Editing an antibody against a Pelotomaculum PASTA domain protein

The target is a PASTA domain-containing protein from Pelotomaculum: MDGYPDVAGLPLSEAIEQCKALGFEVDIVITRPVRDVPGGKLRAVRFNIVSKNNGVLTVVVEDTRKGGG

The starting antibody Fv, numbered sequentially along each chain: VH: EVQLLESGPGLVKPSQTLSLTCTVSGGSVFELLYTWSWIRQHPGKGLEWIGYIESGGSTIYNPSLKSRVAMSVDTSKNQFSLTLSSVTAADTAVYYCARAVLTNQRLEIWGQGTLVTVSS VL: DIQMTQSPSSLSASVGDRVTIACRASQSIYNFLNWYQQKPGKAPKLLIYAASNLQSGVPSRFSGSGSGTDFTLTISSVRPEDFATYFCQQSVRTPLTFGQGTKVDIK

This is the structural model for those sequences.
Amino acid sequence: MDGYPDVAGLPLSEAIEQCKALGFEVDIVITRPVRDVPGGKLRAVRFNIVSKNNGVLTVVVEDTRKGGG
Amino acid sequence: EVQLLESGPGLVKPSQTLSLTCTVSGGSVFELLYTWSWIRQHPGKGLEWIGYIESGGSTIYNPSLKSRVAMSVDTSKNQFSLTLSSVTAADTAVYYCARAVLTNQRLEIWGQGTLVTVSS
Amino acid sequence: DIQMTQSPSSLSASVGDRVTIACRASQSIYNFLNWYQQKPGKAPKLLIYAASNLQSGVPSRFSGSGSGTDFTLTISSVRPEDFATYFCQQSVRTPLTFGQGTKVDIK
Repeated sequence: MDGYPDVAGLPLSEAIEQCKALGFEVDIVITRPVRDVPGGKLRAVRFNIVSKNNGVLTVVVEDTRKGGG
Repeated sequence: EVQLLESGPGLVKPSQTLSLTCTVSGGSVFELLYTWSWIRQHPGKGLEWIGYIESGGSTIYNPSLKSRVAMSVDTSKNQFSLTLSSVTAADTAVYYCARAVLTNQRLEIWGQGTLVTVSS
Repeated sequence: DIQMTQSPSSLSASVGDRVTIACRASQSIYNFLNWYQQKPGKAPKLLIYAASNLQSGVPSRFSGSGSGTDFTLTISSVRPEDFATYFCQQSVRTPLTFGQGTKVDIK
């Protein structure tokens, strides 16, 4: 259980899995929640360790509508 | 309170595609930080996780079934769905839909289950 | 994939007995383990999450312990309504996997 996860930019489920692979329980904070948008993805921004076994993962909603175009 | 209910045909012939729908009431399939899961149980046996879909549409499937499985969300009907192609008798099981907490993957809310029998 | 093995596969207990069910993971899952109860003809019901946290509405006679690879579900004093099959489930990574189940019969 060395180091801490480097999760910036990862899809949310992948970021969580990497955190758990190192033994961290994960709490989520969404920095700028907007309306539900089908096709929008949650992306990890950073992970902050709060205790030996717990951290807070900051996420944003990424608007991909133009990319689907 | 959130409730889940599975629906679909109870009998499917070999080589056909099994299609199931889970209707969500008292809540929304758009709700963030949950995953919408399918789990099956062969008669008298253990539980097998099939996969989940996230509210944004991203899916993760059990590798043992990945080549035959697809999941989707219908936001207008507040439903999520499972298809399993090329079924055999080995796919006979009770199928459950469930809502899990994204971070812990604890399956807090389950449908009642629906038996699907694969038989000629 | 992480294999989950429960022991025993079945047991019989008298009302009032202390029952313990073991669950072993093939590799460390830290505390990412959930326990479920399933009664005949019903969907599973979540009892314990994160190894030791009691789900809301679950009687306090149920408890969970362990970390790493070895986990225990304990029923401190078995009641007739505890006749069921119990499953552990790891949640550290996909594919999510369950133990094969432990059937508890009440004598």

Every structure here, and every gain or loss in binding, is computed rather than measured.

The first mutant combines heavy-chain F30W, L33V and Q105R with light-chain F32R. Heavy-chain F30 rests on target P38, L33 lies against target I28 and I30, and Q105 grazes target K20. Light-chain F32 covers target K20, G23 and E25. The predicted verdict is strongly detrimental, and no reliable pose emerges. New arginines may be unwelcome beside the target's lysine, though any of the edits could be responsible.

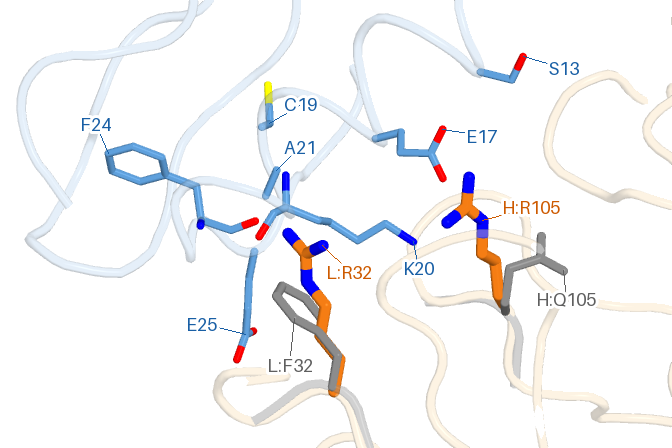
Light-chain F32R and heavy-chain Q105R are laid onto the starting pose near target K20 and E25, with old side chains gray, new ones orange and target residues blue. Dashes in these pictures mark polar contacts in a single prediction; the text counts only contacts that most of the models share.

Next, heavy-chain E54Y joins light-chain F32D, A50S and T94H. Heavy-chain E54 hydrogen-bonds to target S13. On the light chain, F32 lies over the target's K20 patch, A50 brushes target E25, and the T94 backbone bonds to target E17. By the model's reckoning, this is a far weaker binder than the working design. Its placement is uncertain, but trading a ring for an acid near target E25 plausibly costs packing and adds repulsion.

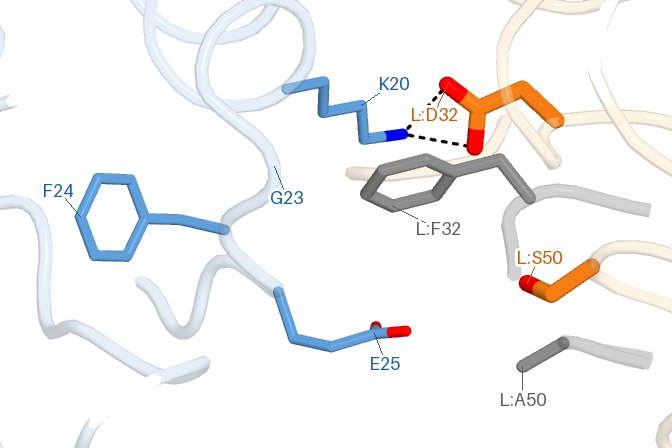
Light-chain F32D and A50S are shown with target K20, G23, F24 and E25.

Heavy-chain F30Y and L32F come with light-chain Y30Q and F32Y. Heavy-chain F30 meets target P38, and L32 meets target I30 and L42. Light-chain Y30 covers target A21, L22 and G23 and hydrogen-bonds to the A21 backbone, with light-chain F32 alongside. Predicted binding trails the working design badly. Several swaps look mild, yet without a dependable pose the loss cannot be traced.

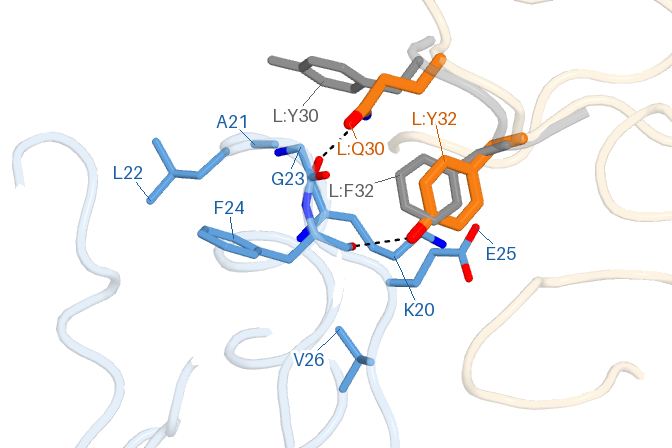
Light-chain Y30Q and F32Y are shown along target K20 to V26.

Another mutant carries heavy-chain L33I, G56P and I60F with light-chain Y30F. Heavy-chain L33 touches target I28 and I30, G56 skims target G39 and G40, and I60 skims target S13. Light-chain Y30 bonds to target A21. Built into the working design, these edits are predicted to loosen binding. Heavy-chain P56 reaches target G40 and L42, and F60 leans on target S13, but I33 loses steady contact. Light-chain F30 keeps its packing and, lacking a hydroxyl, drops the hydrogen bond. The losses apparently outweigh the gains.

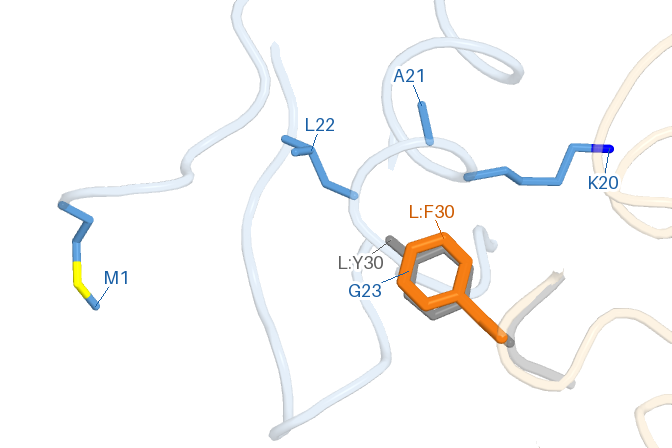
Light-chain Y30F is shown with target A21, L22 and G23.

Heavy-chain L33Y and light-chain N31Y replace the leucine on target I28 and I30 and the asparagine bonded to target E25. This mutant is expected to bind less avidly than the working design. Heavy-chain Y33 keeps only target I30, and light-chain Y31 gives up the bond and merely grazes target N53. Light-chain T94 gains packing on target E17, but the larger rings seem to fit less well than what they replace.

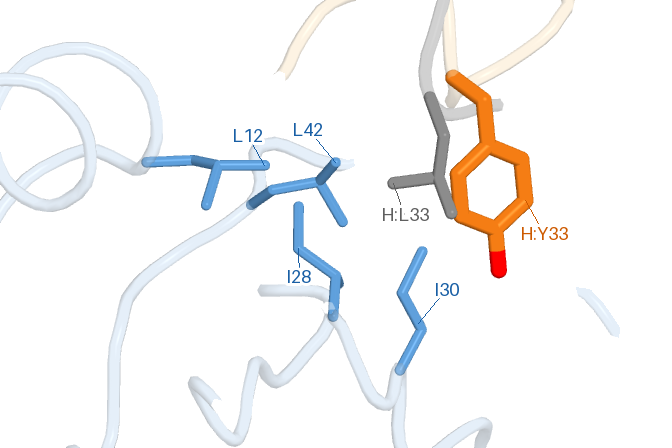
Heavy-chain L33Y is shown with target I28, I30 and L42.

Heavy-chain I60T and L102I change a residue at the fringe of target S13 and a CDR-H3 residue resting on the helical target residues L12 and I16. The computed verdict is beneficial, and both edits enter the working design. Heavy-chain T60 has no steady contact, while I102 keeps the leucine's partners. The contacts don't explain the gain. Isoleucine's branching may suit this hydrophobic spot, or threonine may suit a peripheral position.

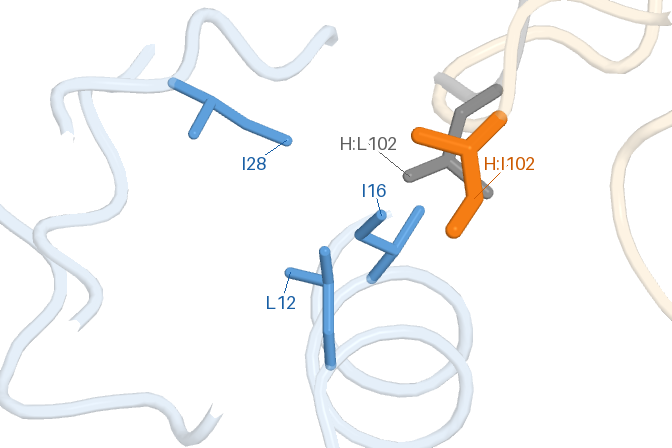
Heavy-chain L102I is shown with target L12, I16 and I28.

Heavy-chain V101R and L107P, at positions with no lasting target contact, accompany light-chain N31K and F32W, where the old residues bond to target E25 and cover the K20 patch. The model rates this a weaker binder than the working design. Light-chain K31 forms a salt bridge with target E25, and W32 bonds to the target K20 backbone and touches F24 while leaving G23. Other contacts appear too, but heavy-chain T103 comes off target V26. The heavy-chain edits still touch nothing and may disturb CDR-H3, so attractive new contacts are no guarantee.

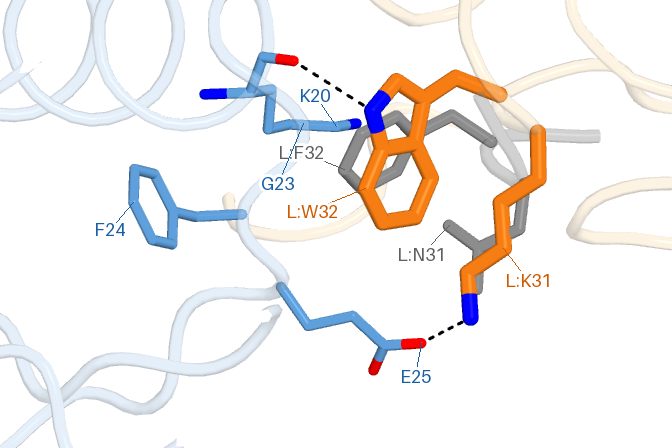
Light-chain F32W and N31K are shown with target K20, G23, F24 and E25.

Heavy-chain G56Y and N104Y put rings where glycine skims target G39 to K41 and asparagine skims target K20. Modelled binding falls far behind the working design, and the complex has no trustworthy arrangement. One or both sites may lack room for tyrosine.

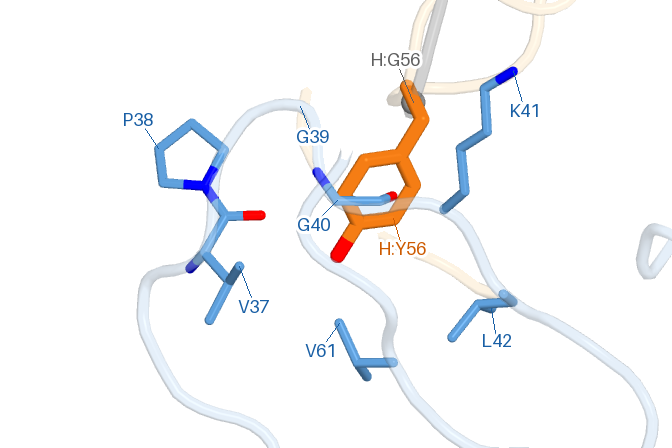
Heavy-chain G56Y is laid onto the working design's pose near target G39, G40, K41 and L42.

Heavy-chain I102Q and light-chain F32S make polar the residues on target L12 and I16 and on the target's K20 patch. The pair is predicted to weaken the hold on the target. Heavy-chain Q102 keeps its partners and adds a bond to target S13, while light-chain S32 swaps its packing for a bond to target K20. The backbone bonds from light-chain S91 to target K20 and T94 to target E17 vanish, as does heavy-chain T103's contact with target V26. The new bonds probably cannot repay those losses.

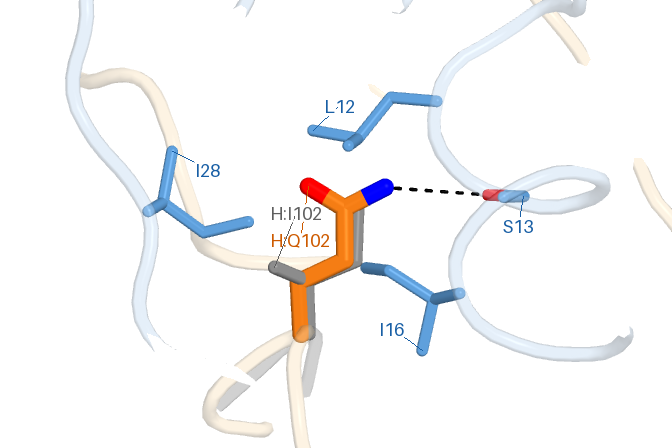
Heavy-chain I102Q is shown with target L12, S13 and I16.

Heavy-chain F30S, G56L and N104T arrive with light-chain Q55K. Heavy-chain F30 sits on target P38, G56 is just within reach of target G39 to K41, and N104 grazes target K20. Light-chain Q55 makes no steady contact. This mutant should, by prediction, bind more avidly, and all its edits pass into the working design. Heavy-chain S30 lets go of the target, T104 still only grazes it, and light-chain K55 stays clear. Heavy-chain L56 now lies against target G40, K41 and L42. That added nonpolar contact is the likeliest reason, though no mutant tests it alone.

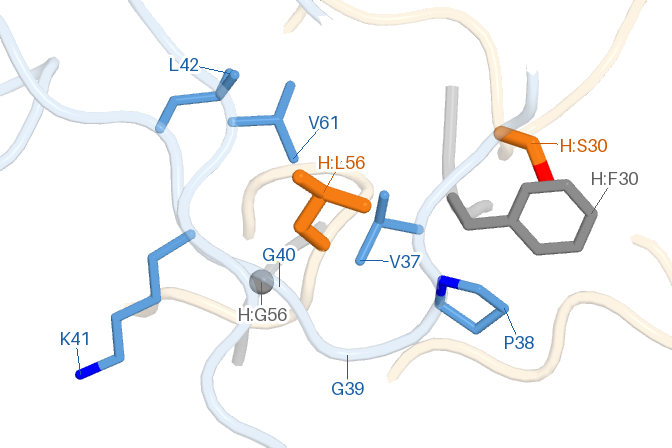
Heavy-chain G56L and F30S are shown along target V37 to L42.

Heavy-chain Y52Q and E54S, whose old residues respectively graze and bond to target S13, come with light-chain F32E and V92H. Both light-chain residues rest on target K20, and F32 now also spans target G23, F24 and E25. The modelled effect is severely detrimental, with no convincing pose. An acid near target E25 is again a suspect, as is removing the partner of target S13.

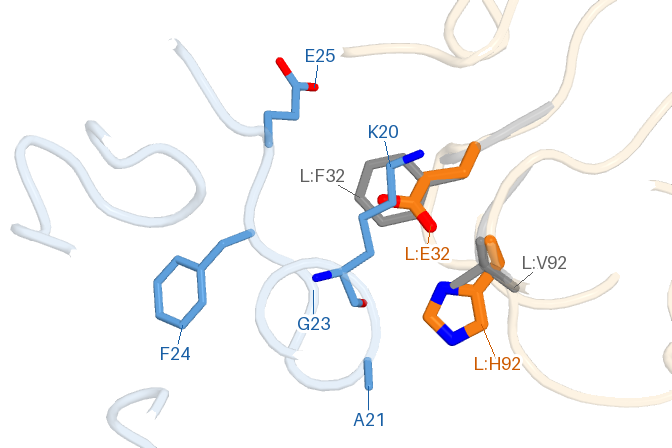
Light-chain F32E and V92H are laid onto the working design's pose near target K20, F24 and E25.

Light-chain Y30N, V92L and T94L are combined with the reversal K55Q. Here Y30 covers target A21 to G23, V92 touches target K20, T94 now bonds to target E17 through both backbone and side chain, and K55 is away from the interface. In the model, this binds more weakly than the working design. Light-chain N30 only bonds to the target K20 backbone, L94 loses contact, and Q55 makes none. Light-chain L92 adds target A21 and R93 forms a salt bridge with target E17, but heavy-chain E54 releases target S13 and packing thins elsewhere. Losing the ring and the threonine's bonds probably costs most.

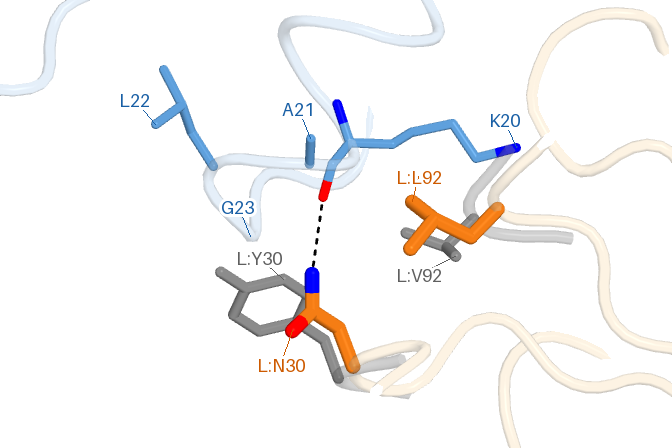
Light-chain Y30N and V92L are shown with target K20 to G23.

Heavy-chain T60E, at a position without steady contact, joins light-chain Y30D, N31P and R93I. Those light-chain residues hold target A21 to G23, E25 and E17, respectively. Computed binding lags far behind the working design, and no pose is credible. Proline cannot donate asparagine's hydrogen bond and may bend CDR-L1, just as the neighboring ring is removed.

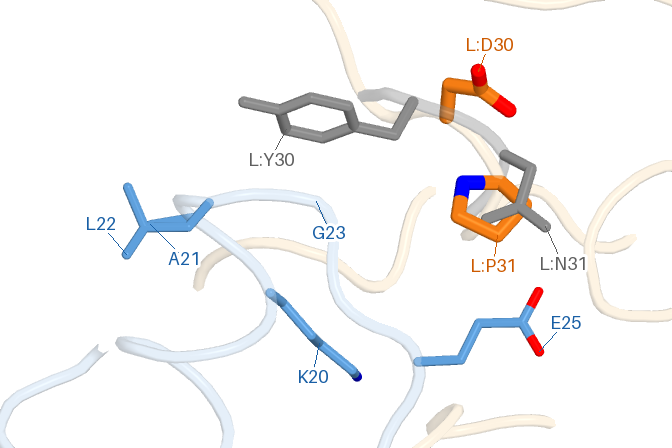
Light-chain Y30D and N31P are laid onto the working design's pose near target A21, G23 and E25.

Heavy-chain L56I and T103S alter the leucine on target G40 to L42 and the threonine that touches target V26 and I28 while its backbone bonds to target K20. Together they are predicted to loosen binding greatly. Heavy-chain I56 no longer reaches target L42, and S103 keeps the backbone bond but loses its packing. Leucine's reach, threonine's methyl group or both seem to matter a great deal.

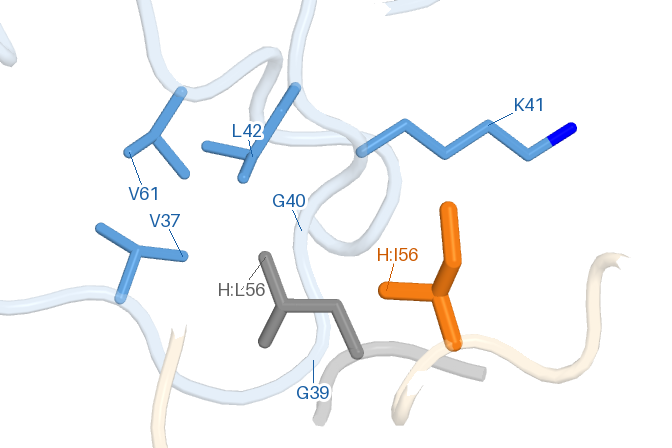
Heavy-chain L56I is shown with target G40, K41 and L42.

Heavy-chain E54G and I102N, at the contacts with target S13 and with target L12 and I16, pair with light-chain F32Y and R93L, on the target's K20 patch and E17. The mutant is expected to bind far less avidly than the working design. It has no reliable placement, perhaps because so many anchors change at once.

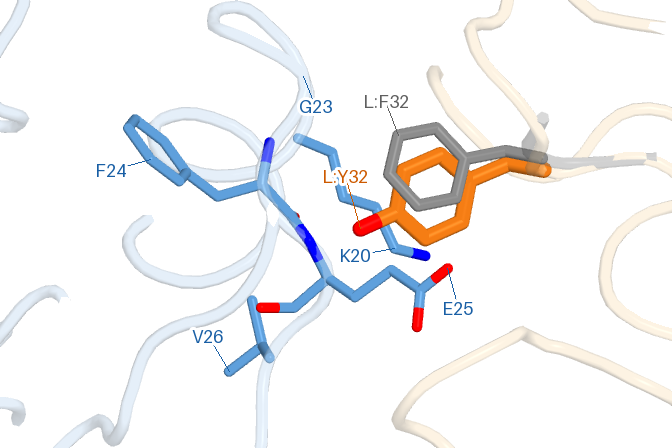
Light-chain F32Y is laid onto the working design's pose near target K20, G23, F24 and E25.

Heavy-chain I102L restores the original residue against target L12 and I16, while heavy-chain T104L replaces the threonine grazing target K20. The prediction is strongly unfavorable. Heavy-chain L102 keeps the same partners and L104 has no steady contact, which hardly explains so large a drop. The result fits a preference for isoleucine at 102, a small polar residue at 104, or both.

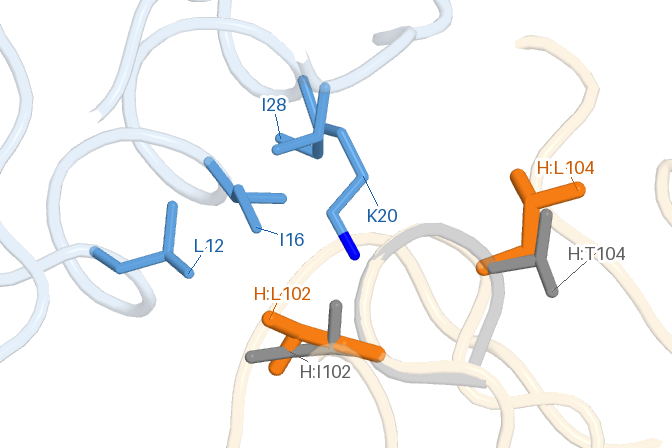
Heavy-chain I102L and T104L are shown with target L12, I16, K20 and I28.

Heavy-chain L32I, E54D and I102A come with light-chain S91G. Heavy-chain L32 touches target I30 and L42, E54 bonds to target S13, and I102 covers target L12 and I16. The light-chain S91 backbone bonds to target K20. The model makes this a much weaker binder than the working design. Heavy-chain I32 adds target V34, and light-chain G91 keeps its bond. However, heavy-chain D54 loses target S13, A102 only brushes target I16, and L33 slips off target I30. The shortened side chains probably fall short of their partners.

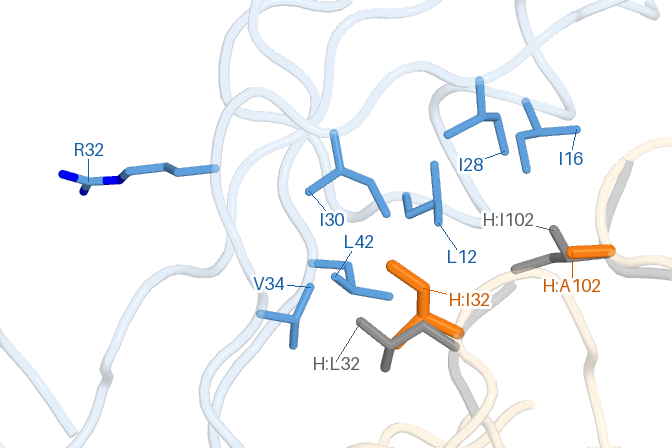
Heavy-chain L32I and I102A are shown with target L12, I16, I30, V34 and L42.

Heavy-chain I102V and light-chain Y30V shrink the residues covering target L12 and I16 and target A21 to G23. Predicted binding trails that of the working design. Heavy-chain V102 retains only target I16, light-chain V30 retains only target G23, and light-chain F32 comes away from target G23 and F24. Valine appears too small at one or both sites.

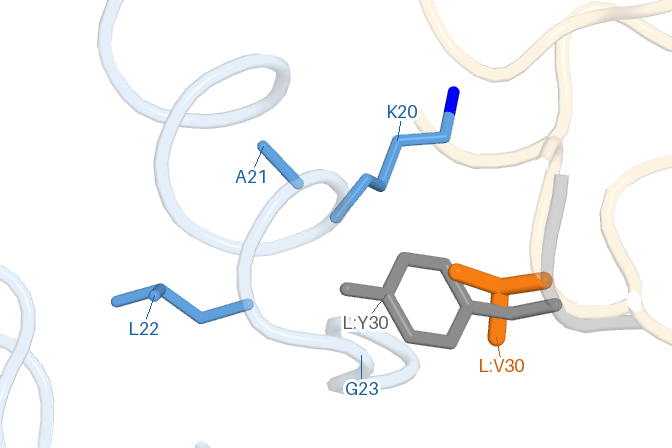
Light-chain Y30V is shown with target K20, A21, L22 and G23.

The best design therefore carries heavy-chain F30S, G56L, I60T, L102I and N104T with light-chain Q55K. It is predicted to bind far better than the start, with moderate confidence in its interface.

Its sequence is: VH: EVQLLESGPGLVKPSQTLSLTCTVSGGSVSELLYTWSWIRQHPGKGLEWIGYIESLGSTTYNPSLKSRVAMSVDTSKNQFSLTLSSVTAADTAVYYCARAVITTQRLEIWGQGTLVTVSS VL: DIQMTQSPSSLSASVGDRVTIACRASQSIYNFLNWYQQKPGKAPKLLIYAASNLKSGVPSRFSGSGSGTDFTLTISSVRPEDFATYFCQQSVRTPLTFGQGTKVDIK

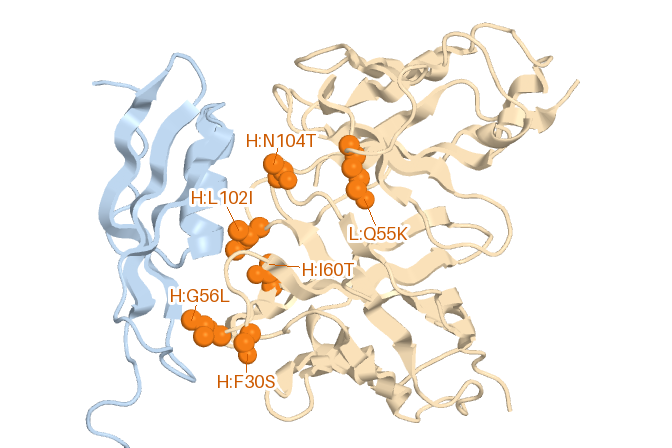
The whole final complex is shown with the target pale blue, the binder pale orange and side chains that differ from the start as orange spheres.

For this target, the predictions favor well-fitted aliphatic side chains on the heavy chain: L32 and L33 against target I28, I30 and L42, L56 against target G40 to L42, and I102 against target L12 and I16. They also favor heavy-chain T103, whose methyl group appears to supply packing on target V26 and I28, and E54, which reaches target S13. The heavy-chain F30 contact with target P38 appears dispensable.

On the light chain, they favor Y30 and F32 as rings over target K20 to E25, with the tyrosine hydroxyl bonded to the A21 backbone. Light-chain N31 supplies a bond to target E25, S91 and V92 hold target K20, and R93 and T94 hold target E17.

The predictions argue against replacing either light-chain ring, shrinking heavy-chain 54, 102 or 103, placing bulky residues at heavy-chain 104, and trading packing for an extra hydrogen bond. Because every mutant changes several residues, these preferences describe combinations more securely than any single edit.